Scientist: The target is an Smr domain-containing protein, with this sequence: MSSHILDLHGYRHHEVDLAVENFIYLNQEEMPLTIICGNSEKMLSLVRIVLDRSNAEYYDGEGYEYGQIKVHRLI

The starting nanobody, numbered sequentially along its chain, is: EVKLVESGGGLVQPGGSLRLSCAASGSSSSLLIMGWYRQTPGKQRDLVADITILGSTYYGDSVKGRFTISRDNTKNTVYLQMNSLKPEDTAVYYCYGRLSVGAEYWGQGTQVTVSS

A model of the two together, with the target as the first chain:
């Protein structure tokens, strides 16, 4: 029931595109959503590519929330 | 806790077909991704196919065009239609499921044997 959080720890890279796209469309009524990418710049970049492609409004987490991306809406 | 139960494995001749099923039960959380991996002794599990809640699919290169994954969300069940089976498809096939919060679950596996 964690409809607000997608935690990508342990996800394989081929799973990321599938997971992010499905997660934001399934939970668009529950925004803002949090995507936890960890300390991986590669994972952050992959997620941003998917979010850009999906026309999502998102912001990077700062400070304590580094490695997270907050998705506020689909445009 | 999610429990995954596979069925449909068995012995088949080359060129034959099998259909695997895997039903999920337990947790009220939806499995964002369900799929199949396979393993032969002494090797790592290899991806066969994935499918998401919305129906997006991804196939391993060795099975593209021969295998089709599908999913019935009302039954929390994933299916793998395996056509044009070859001896190299012989393996234990594991169902798996992945939650949005990182956790993954595995079935006990079902043996598929393709032999003359």
């Amino acid at each position: 029931m964690s409809s607000h959080i997608l935690d990508l720890h342990g996800y394989r890279h081929h799973e990321v595109d599938l997971a992010v796209e499905n997660f934001i469309y399934l939970n668009q009524e529950e925004m803002p959503l949090t995507i936890i990418c960890g300390n991986s710049e590669k994972m952050l970049s992959l997620v941003r590519i998917v979010l850009d492609r999906s026309n999502a409004e998102y912001y990077d987490g700062e400070g304590y929330e580094y490695g997270q991306i907050k998705v506020h809406r689909l445009i | 806790e999610v429990k995954l139960v596979e069925s449909g494995g068995g012995l088949v001749q080359p060129g034959g077909s099998l259909r695997l099923s895997c039903a999920a039960s337990g947790s009220s959380s939806s499995l964002l991704i369900m799929g199949w991996y396979r393993q032969t002794p002494g090797k790592q599990r290899d991806l066969v196919a994935d499918i998401t809640i919305l129906g997006s699919t991804y196939y391993g290169d060795s099975v593209k065009g021969r295998f089709t994954i599908s999913r019935d969300n009302t039954k929390n069940t994933v299916y793998l239609q395996m056509n044009s089976l070859k001896p190299e498809d012989t393996a234990v096939y594991y169902c798996y499921g992945r939650l949005s919060v990182g956790a993954e679950y595995w079935g006990q596996g079902t043996q598929v044997t393709v032999s003359s």

Colleague: Every structure and binding effect here is computed rather than measured.

Scientist: The first trial makes the swaps T52L, I53L and L99A. In the binder's CDR2, T52 touches target L18 and hydrogen-bonds to N22, while I53 rests on target L26. In CDR3, L99's backbone bonds to target Y11. Is the set harmful or helpful?

Colleague: Helpful, the predictions say, so this becomes the reference, the design to build on and compare against. L52 loses the hydrogen bond but packs against target L18 and N22, L53 reaches target M1 as well as L26, and A99 keeps the backbone bond. Elsewhere, binder S29 meets target M1 and binder Y96 engages target R12, while binder G102 loses its bond to target D7. Leucines plausibly suit this partly greasy helix, but no swap can take sole credit.

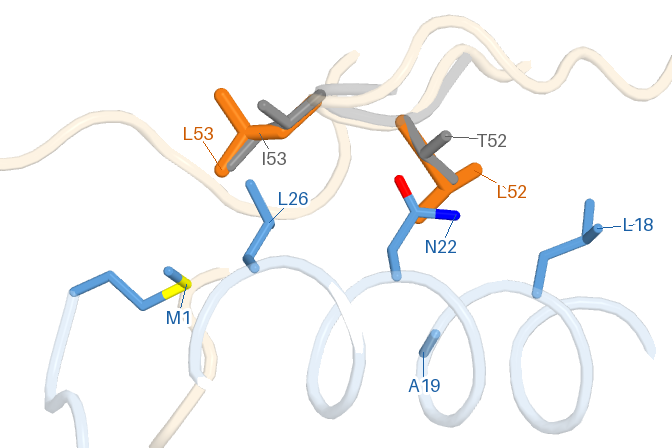
T52L and I53L near target M1, L18, N22 and L26, with old side chains gray, new ones orange and target residues blue. Each close-up shows one of several predicted models, with close polar atoms joined by dashes; the text counts only contacts that most of the models share.

Scientist: Next come Y58F, R98S and V101F. Binder Y58 lies against target H14, and V101 against target I5. Binder R98 salt-bridges target E15, packs on Y11 and bonds to G10's backbone. How does this look for binding?

Colleague: Poor; predicted binding deteriorates sharply, and no reliable pose emerges. Serine cannot replace arginine's reach or charge, making R98S a suspect, though either phenylalanine could contribute.

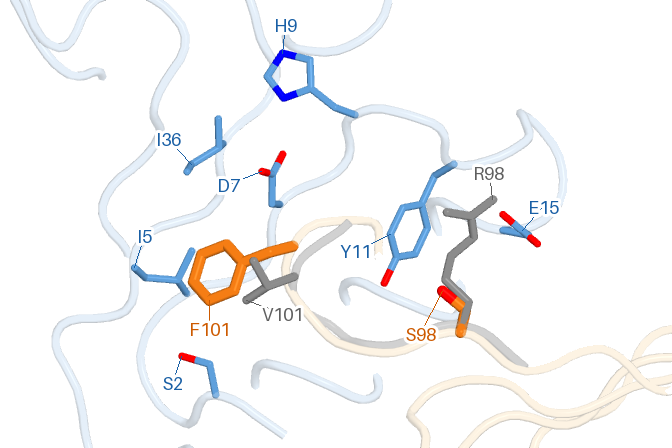
R98S and V101F laid onto the reference's pose, near target I5, D7, Y11 and E15.

Scientist: Now I33L, R98A and S100N. Besides R98, these replace CDR1's I33, which touches target Y11 and E15, and CDR3's S100, which touches target M1, L6 and F23 and bonds to the backbones of S2 and D7. What happens to affinity?

Colleague: It is predicted to fall steeply, with the binder's placement uncertain. Again the charge facing target E15 is gone, but the other swaps keep us from isolating that.

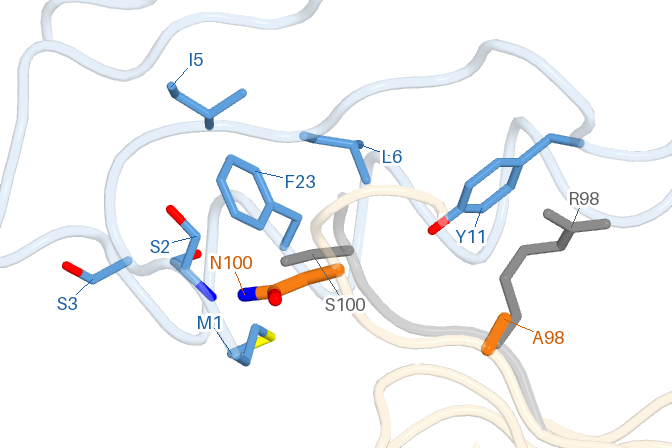
S100N and R98A laid onto the reference's pose, near target M1, L6, Y11 and F23.

Scientist: Take L52E alone, replacing the leucine against target L18 and N22. Is that variant a weaker or stronger partner?

Colleague: Much weaker, it appears from the model, which cannot settle on a pose. Burying a carboxylate beside target L18 probably costs too much lost water, and nearby target E15 may repel it.

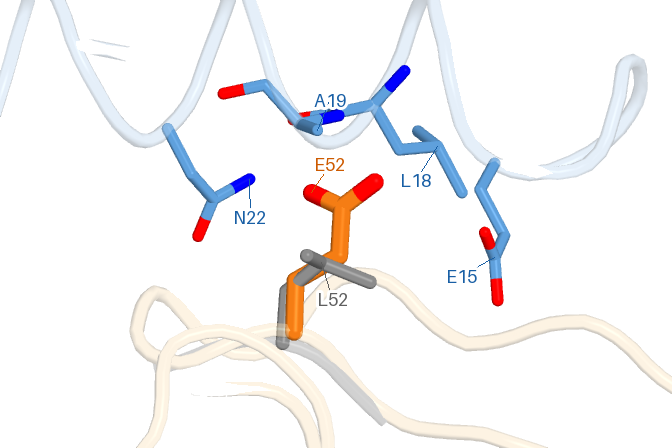
L52E laid onto the reference's pose, near target E15, L18, A19 and N22.

Scientist: Binder L54, also in CDR2, packs against target N22 and L26, and its backbone bonds to N22. Does L54R tend to improve or spoil binding?

Colleague: It is predicted to spoil it badly, leaving no trustworthy arrangement. Arginine could in principle make the same backbone bond, so the likelier problem is a long, charged side chain replacing compact hydrophobic packing.

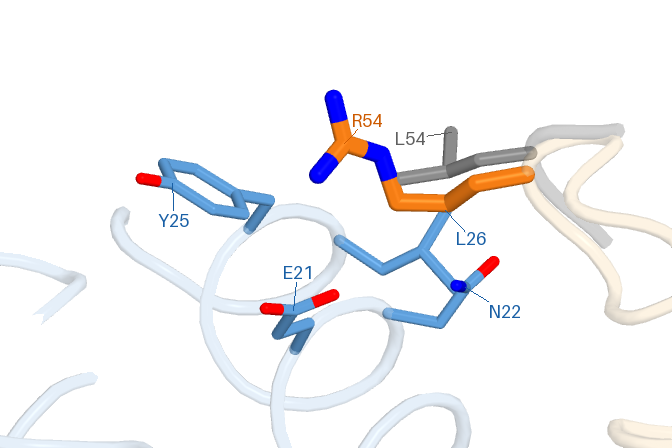
L54R laid onto the reference's pose, near target E21, N22, Y25 and L26.

Scientist: Consider S29W, L52H and S56F. CDR1's S29 touches target M1 and bonds to its backbone. L52 and its CDR2 neighbour S56 both contact target L18 and N22, the serine hydrogen-bonding to N22. Harmful or helpful to the complex?

Colleague: Very harmful in the prediction, with no dependable docking. Three rings arrive where smaller side chains sat, so crowding is plausible, though the culprit is unclear.

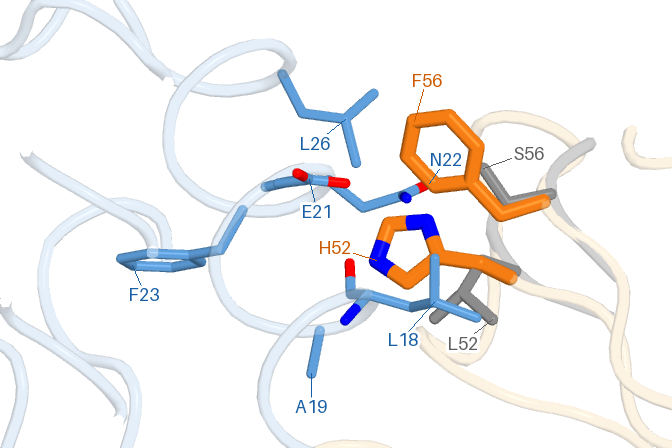
S56F and L52H laid onto the reference's pose, near target L18, A19, N22 and F23.

Scientist: Binder L53 sits against target M1 and L26. Is L53N harmful or helpful?

Colleague: Harmful, apparently, and the predicted loss is large. N53 only grazes target N22 and L26. Binder S29 and L32 also lose target M1, although binder G102 regains its bond to target D7. Asparagine is close to leucine in size but polar, which suggests this spot needs a hydrophobic group, as isoleucine and leucine both provide.

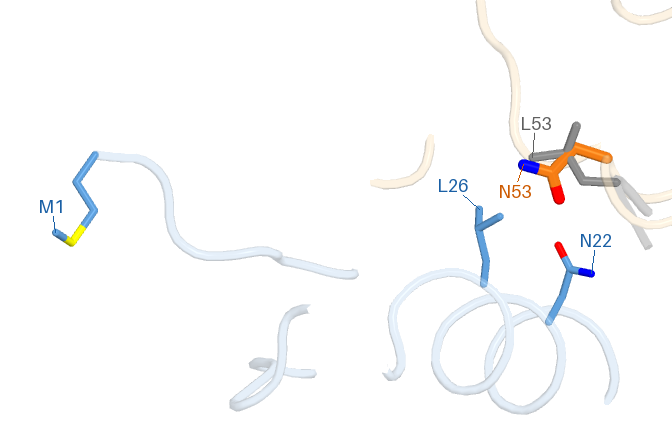
L53N near target M1, N22 and L26.

Scientist: The next trial combines S29R, D50Y and E104H. Binder S29 contacts target M1, CDR2's D50 hydrogen-bonds to target H14 close to E15, and CDR3's E104 salt-bridges target R12. How does that look?

Colleague: Poor; computed binding drops greatly and the pose is unresolved. Removing D50 might ease repulsion from target E15, but losing both acids, with their bonds to target H14 and R12, may cost more. The swaps cannot be judged separately.

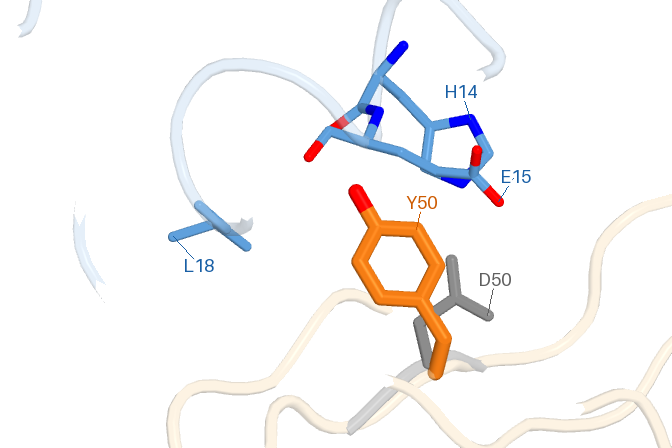
D50Y laid onto the reference's pose, near target H14, E15 and L18.

Scientist: Binder R98 contacts target G10, Y11 and E15, with the like-charged R12 nearby. What does R98K do to affinity?

Colleague: It leaves predicted affinity about the same, so the reference keeps arginine. Lysine reproduces the salt bridge, packing and bond to the target's backbone, although binder S29 loses target M1 and binder Y96 loses its hydrogen bond to target R12. A long, positive side chain seems to be enough here.

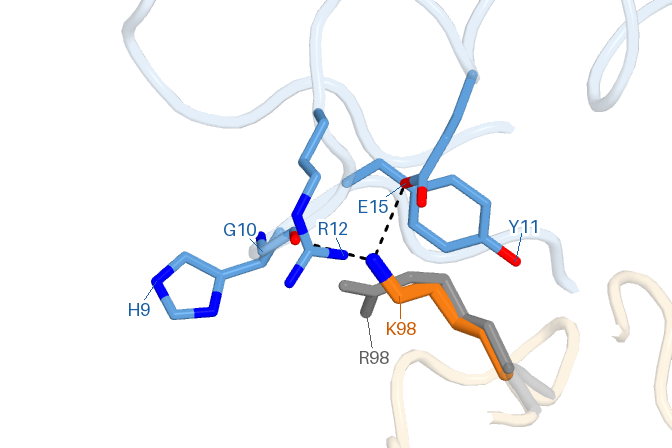
R98K near target G10, Y11, R12 and E15.

Scientist: Then L54I, Y96G and S100G. Binder L54 covers target N22 and L26, CDR3's Y96 hydrogen-bonds to target R12 and E15, and S100 lies by target L6, D7 and F23. Weaker or stronger?

Colleague: Far weaker, by prediction, with no convincing placement. Two glycines may leave CDR3 too flexible, and isoleucine's branching may alter CDR2's fit, but these are untested explanations.

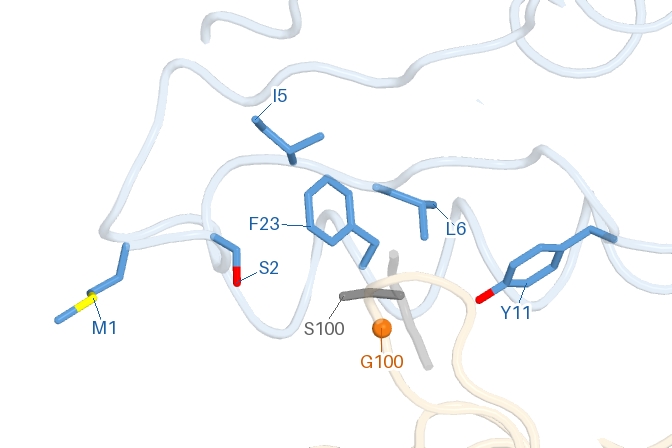
S100G near target M1, S2, L6 and F23.

Scientist: What about I33L, G55R and E104Y? Binder I33 packs against target Y11 and E15, CDR2's G55 just brushes target N22, and E104 pairs with target R12. Do they improve or spoil binding?

Colleague: They are expected to spoil it severely, and the model finds no clear binding mode. Tyrosine cannot supply the salt bridge to target R12, which may matter, though the other swaps could also distort their loops.

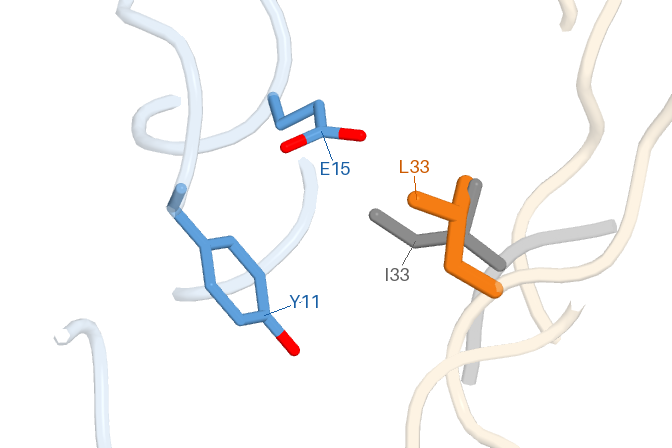
I33L near target Y11 and E15.

Scientist: D50N, L54Y and S56G all fall in CDR2. The old residues bond to target H14, pack on target N22 and L26, and bond to target N22, respectively. Harmful or helpful to the complex?

Colleague: Strongly harmful, as modelled; the binder has no well-defined position. Glycine removes a hydroxyl, tyrosine adds bulk and asparagine removes a charge. Any of these could disturb the loop's fit along the target's helix.

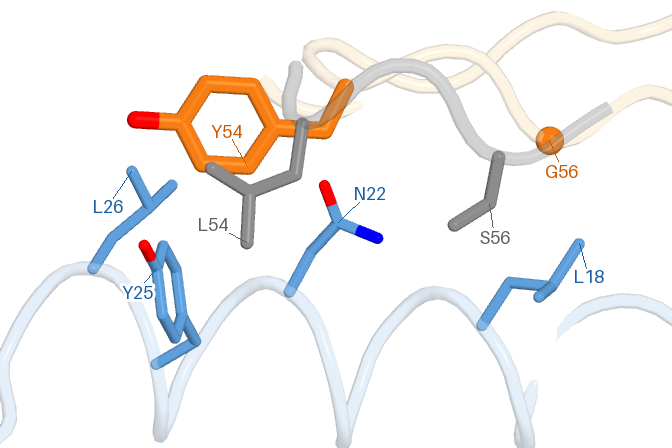
L54Y and S56G near target L18, N22, Y25 and L26.

Scientist: Now L52T, S100N and G102D. Binder L52 rests on target L18 and N22, S100 bonds to the backbones of target S2 and D7, and CDR3's G102 skims target D7 and H9. Harmful or helpful?

Colleague: Very harmful, apparently, with no credible predicted pose. The starting design accommodates T52, so suspicion leans toward CDR3, where D102 would put a negative charge beside target D7. S100N could contribute too.

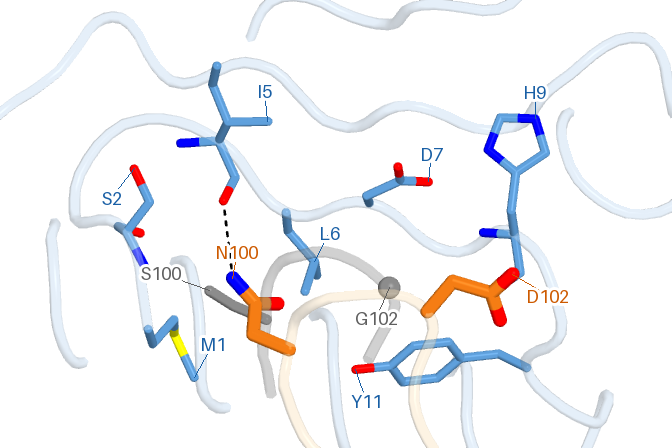
S100N and G102D near target I5, L6, D7 and H9.

Scientist: Take S100F alone. That serine touches target M1, L6 and F23, besides bonding to the backbones of S2 and D7. How does it look for binding?

Colleague: Promising: predicted binding improves, and this becomes the reference. F100 packs against target F23 and keeps the backbone bond to D7. Binder V101 now touches target D7, and binder G102 bonds to its backbone again. Contacts with target M1, S2 and L6 are lost, so aromatic packing and a better-seated loop presumably outweigh them.

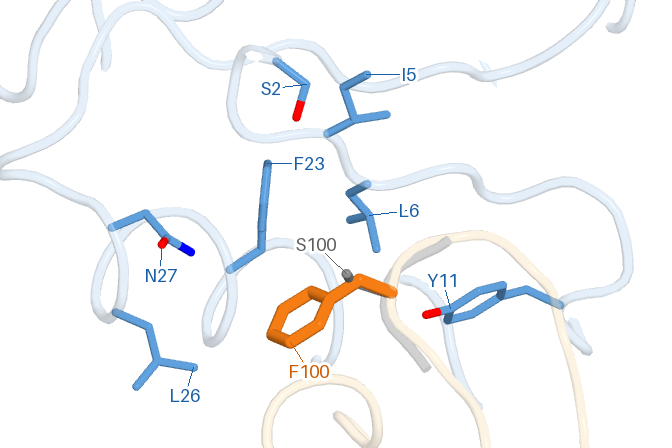
S100F near target I5, L6, Y11 and F23.

Scientist: Binder G55 has only a glancing contact with target N22. What does G55D do to affinity?

Colleague: It leaves it essentially alone in the prediction, and glycine stays. The aspartate makes no lasting contact with the target, so it probably faces solvent, where its charge matters little.

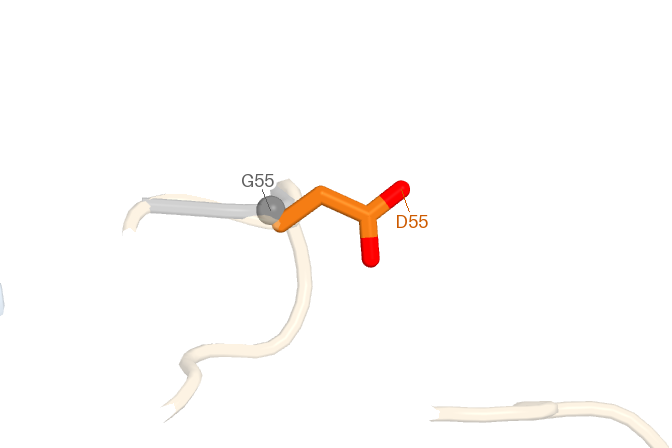
G55D, with no target residue close enough to be drawn.

Scientist: Binder S56 packs against target L18 and hydrogen-bonds to N22. Is the S56A variant a weaker or stronger partner?

Colleague: Weaker, the prediction suggests, so serine stays. Alanine still touches target L18 but cannot bond to N22. Since only a hydroxyl is removed, that bond is the likely difference.

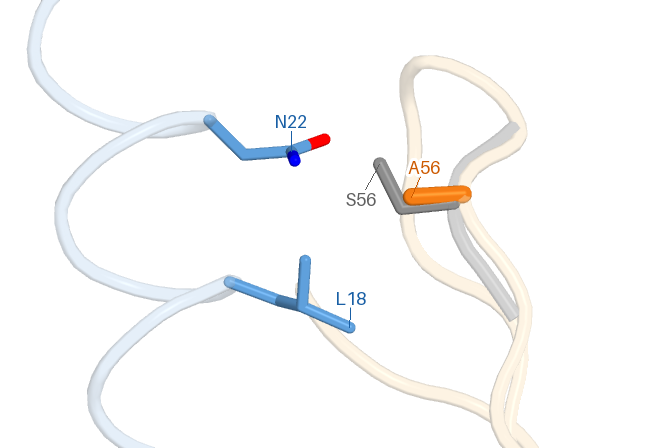
S56A near target L18 and N22.

Scientist: Consider S56T, Y96N and V101N. Binder S56 contacts target L18 and N22, Y96 bonds to target R12 and E15, and V101 rests on target D7. Do these improve or spoil binding?

Colleague: They are predicted to improve it, giving a new reference. T56 keeps the hydrogen bond to target N22, and binder Y58 picks up the packing on target L18. N96 and N101 scarcely reach target R12 and D7, respectively, while binder E104 ends up near the like-charged target E15. The contacts do not readily explain the gain, but Y96's bonds look dispensable in this combination.

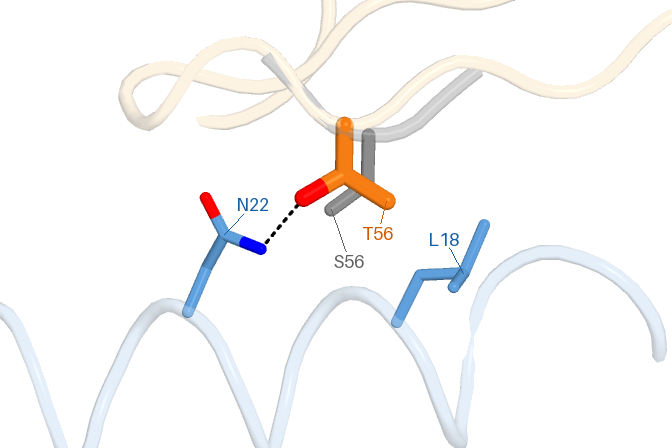
S56T near target L18 and N22.

Scientist: Which design comes out best overall?

Colleague: That one, carrying T52L, I53L, S56T, Y96N, L99A, S100F and V101N. It is predicted to bind far better than the start, with a confidently modelled interface. Its sequence is: EVKLVESGGGLVQPGGSLRLSCAASGSSSSLLIMGWYRQTPGKQRDLVADILLLGTTYYGDSVKGRFTISRDNTKNTVYLQMNSLKPEDTAVYYCNGRAFNGAEYWGQGTQVTVSS

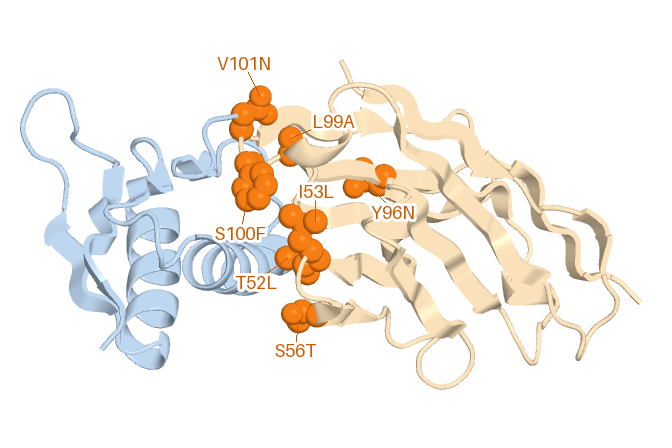
The final complex, with the target pale blue, the binder pale orange and side chains changed from the start as orange spheres.

Scientist: So what does this target want from a binder?

Colleague: The predictions favor leucines at binder positions 52, 53 and 54, covering L18, N22 and L26 on the target's helix, and a small hydroxyl-bearing residue at 56 to bond with N22. In CDR3 they favor phenylalanine at 100 against target F23, and arginine or lysine at 98 facing target E15. Binder positions 99, 100 and 102 add backbone bonds to target Y11 and D7.

The best design also keeps D50 at target H14, and Y37 and E104 at target R12, though none is tested alone. Binder position 55 tolerates aspartate without benefit. The clearest things to avoid are glutamate at 52, asparagine at 53, arginine at 54 and losing the hydroxyl at 56. Shortening 98 or removing the acid at 104 also looks risky, on the weaker evidence of combined swaps.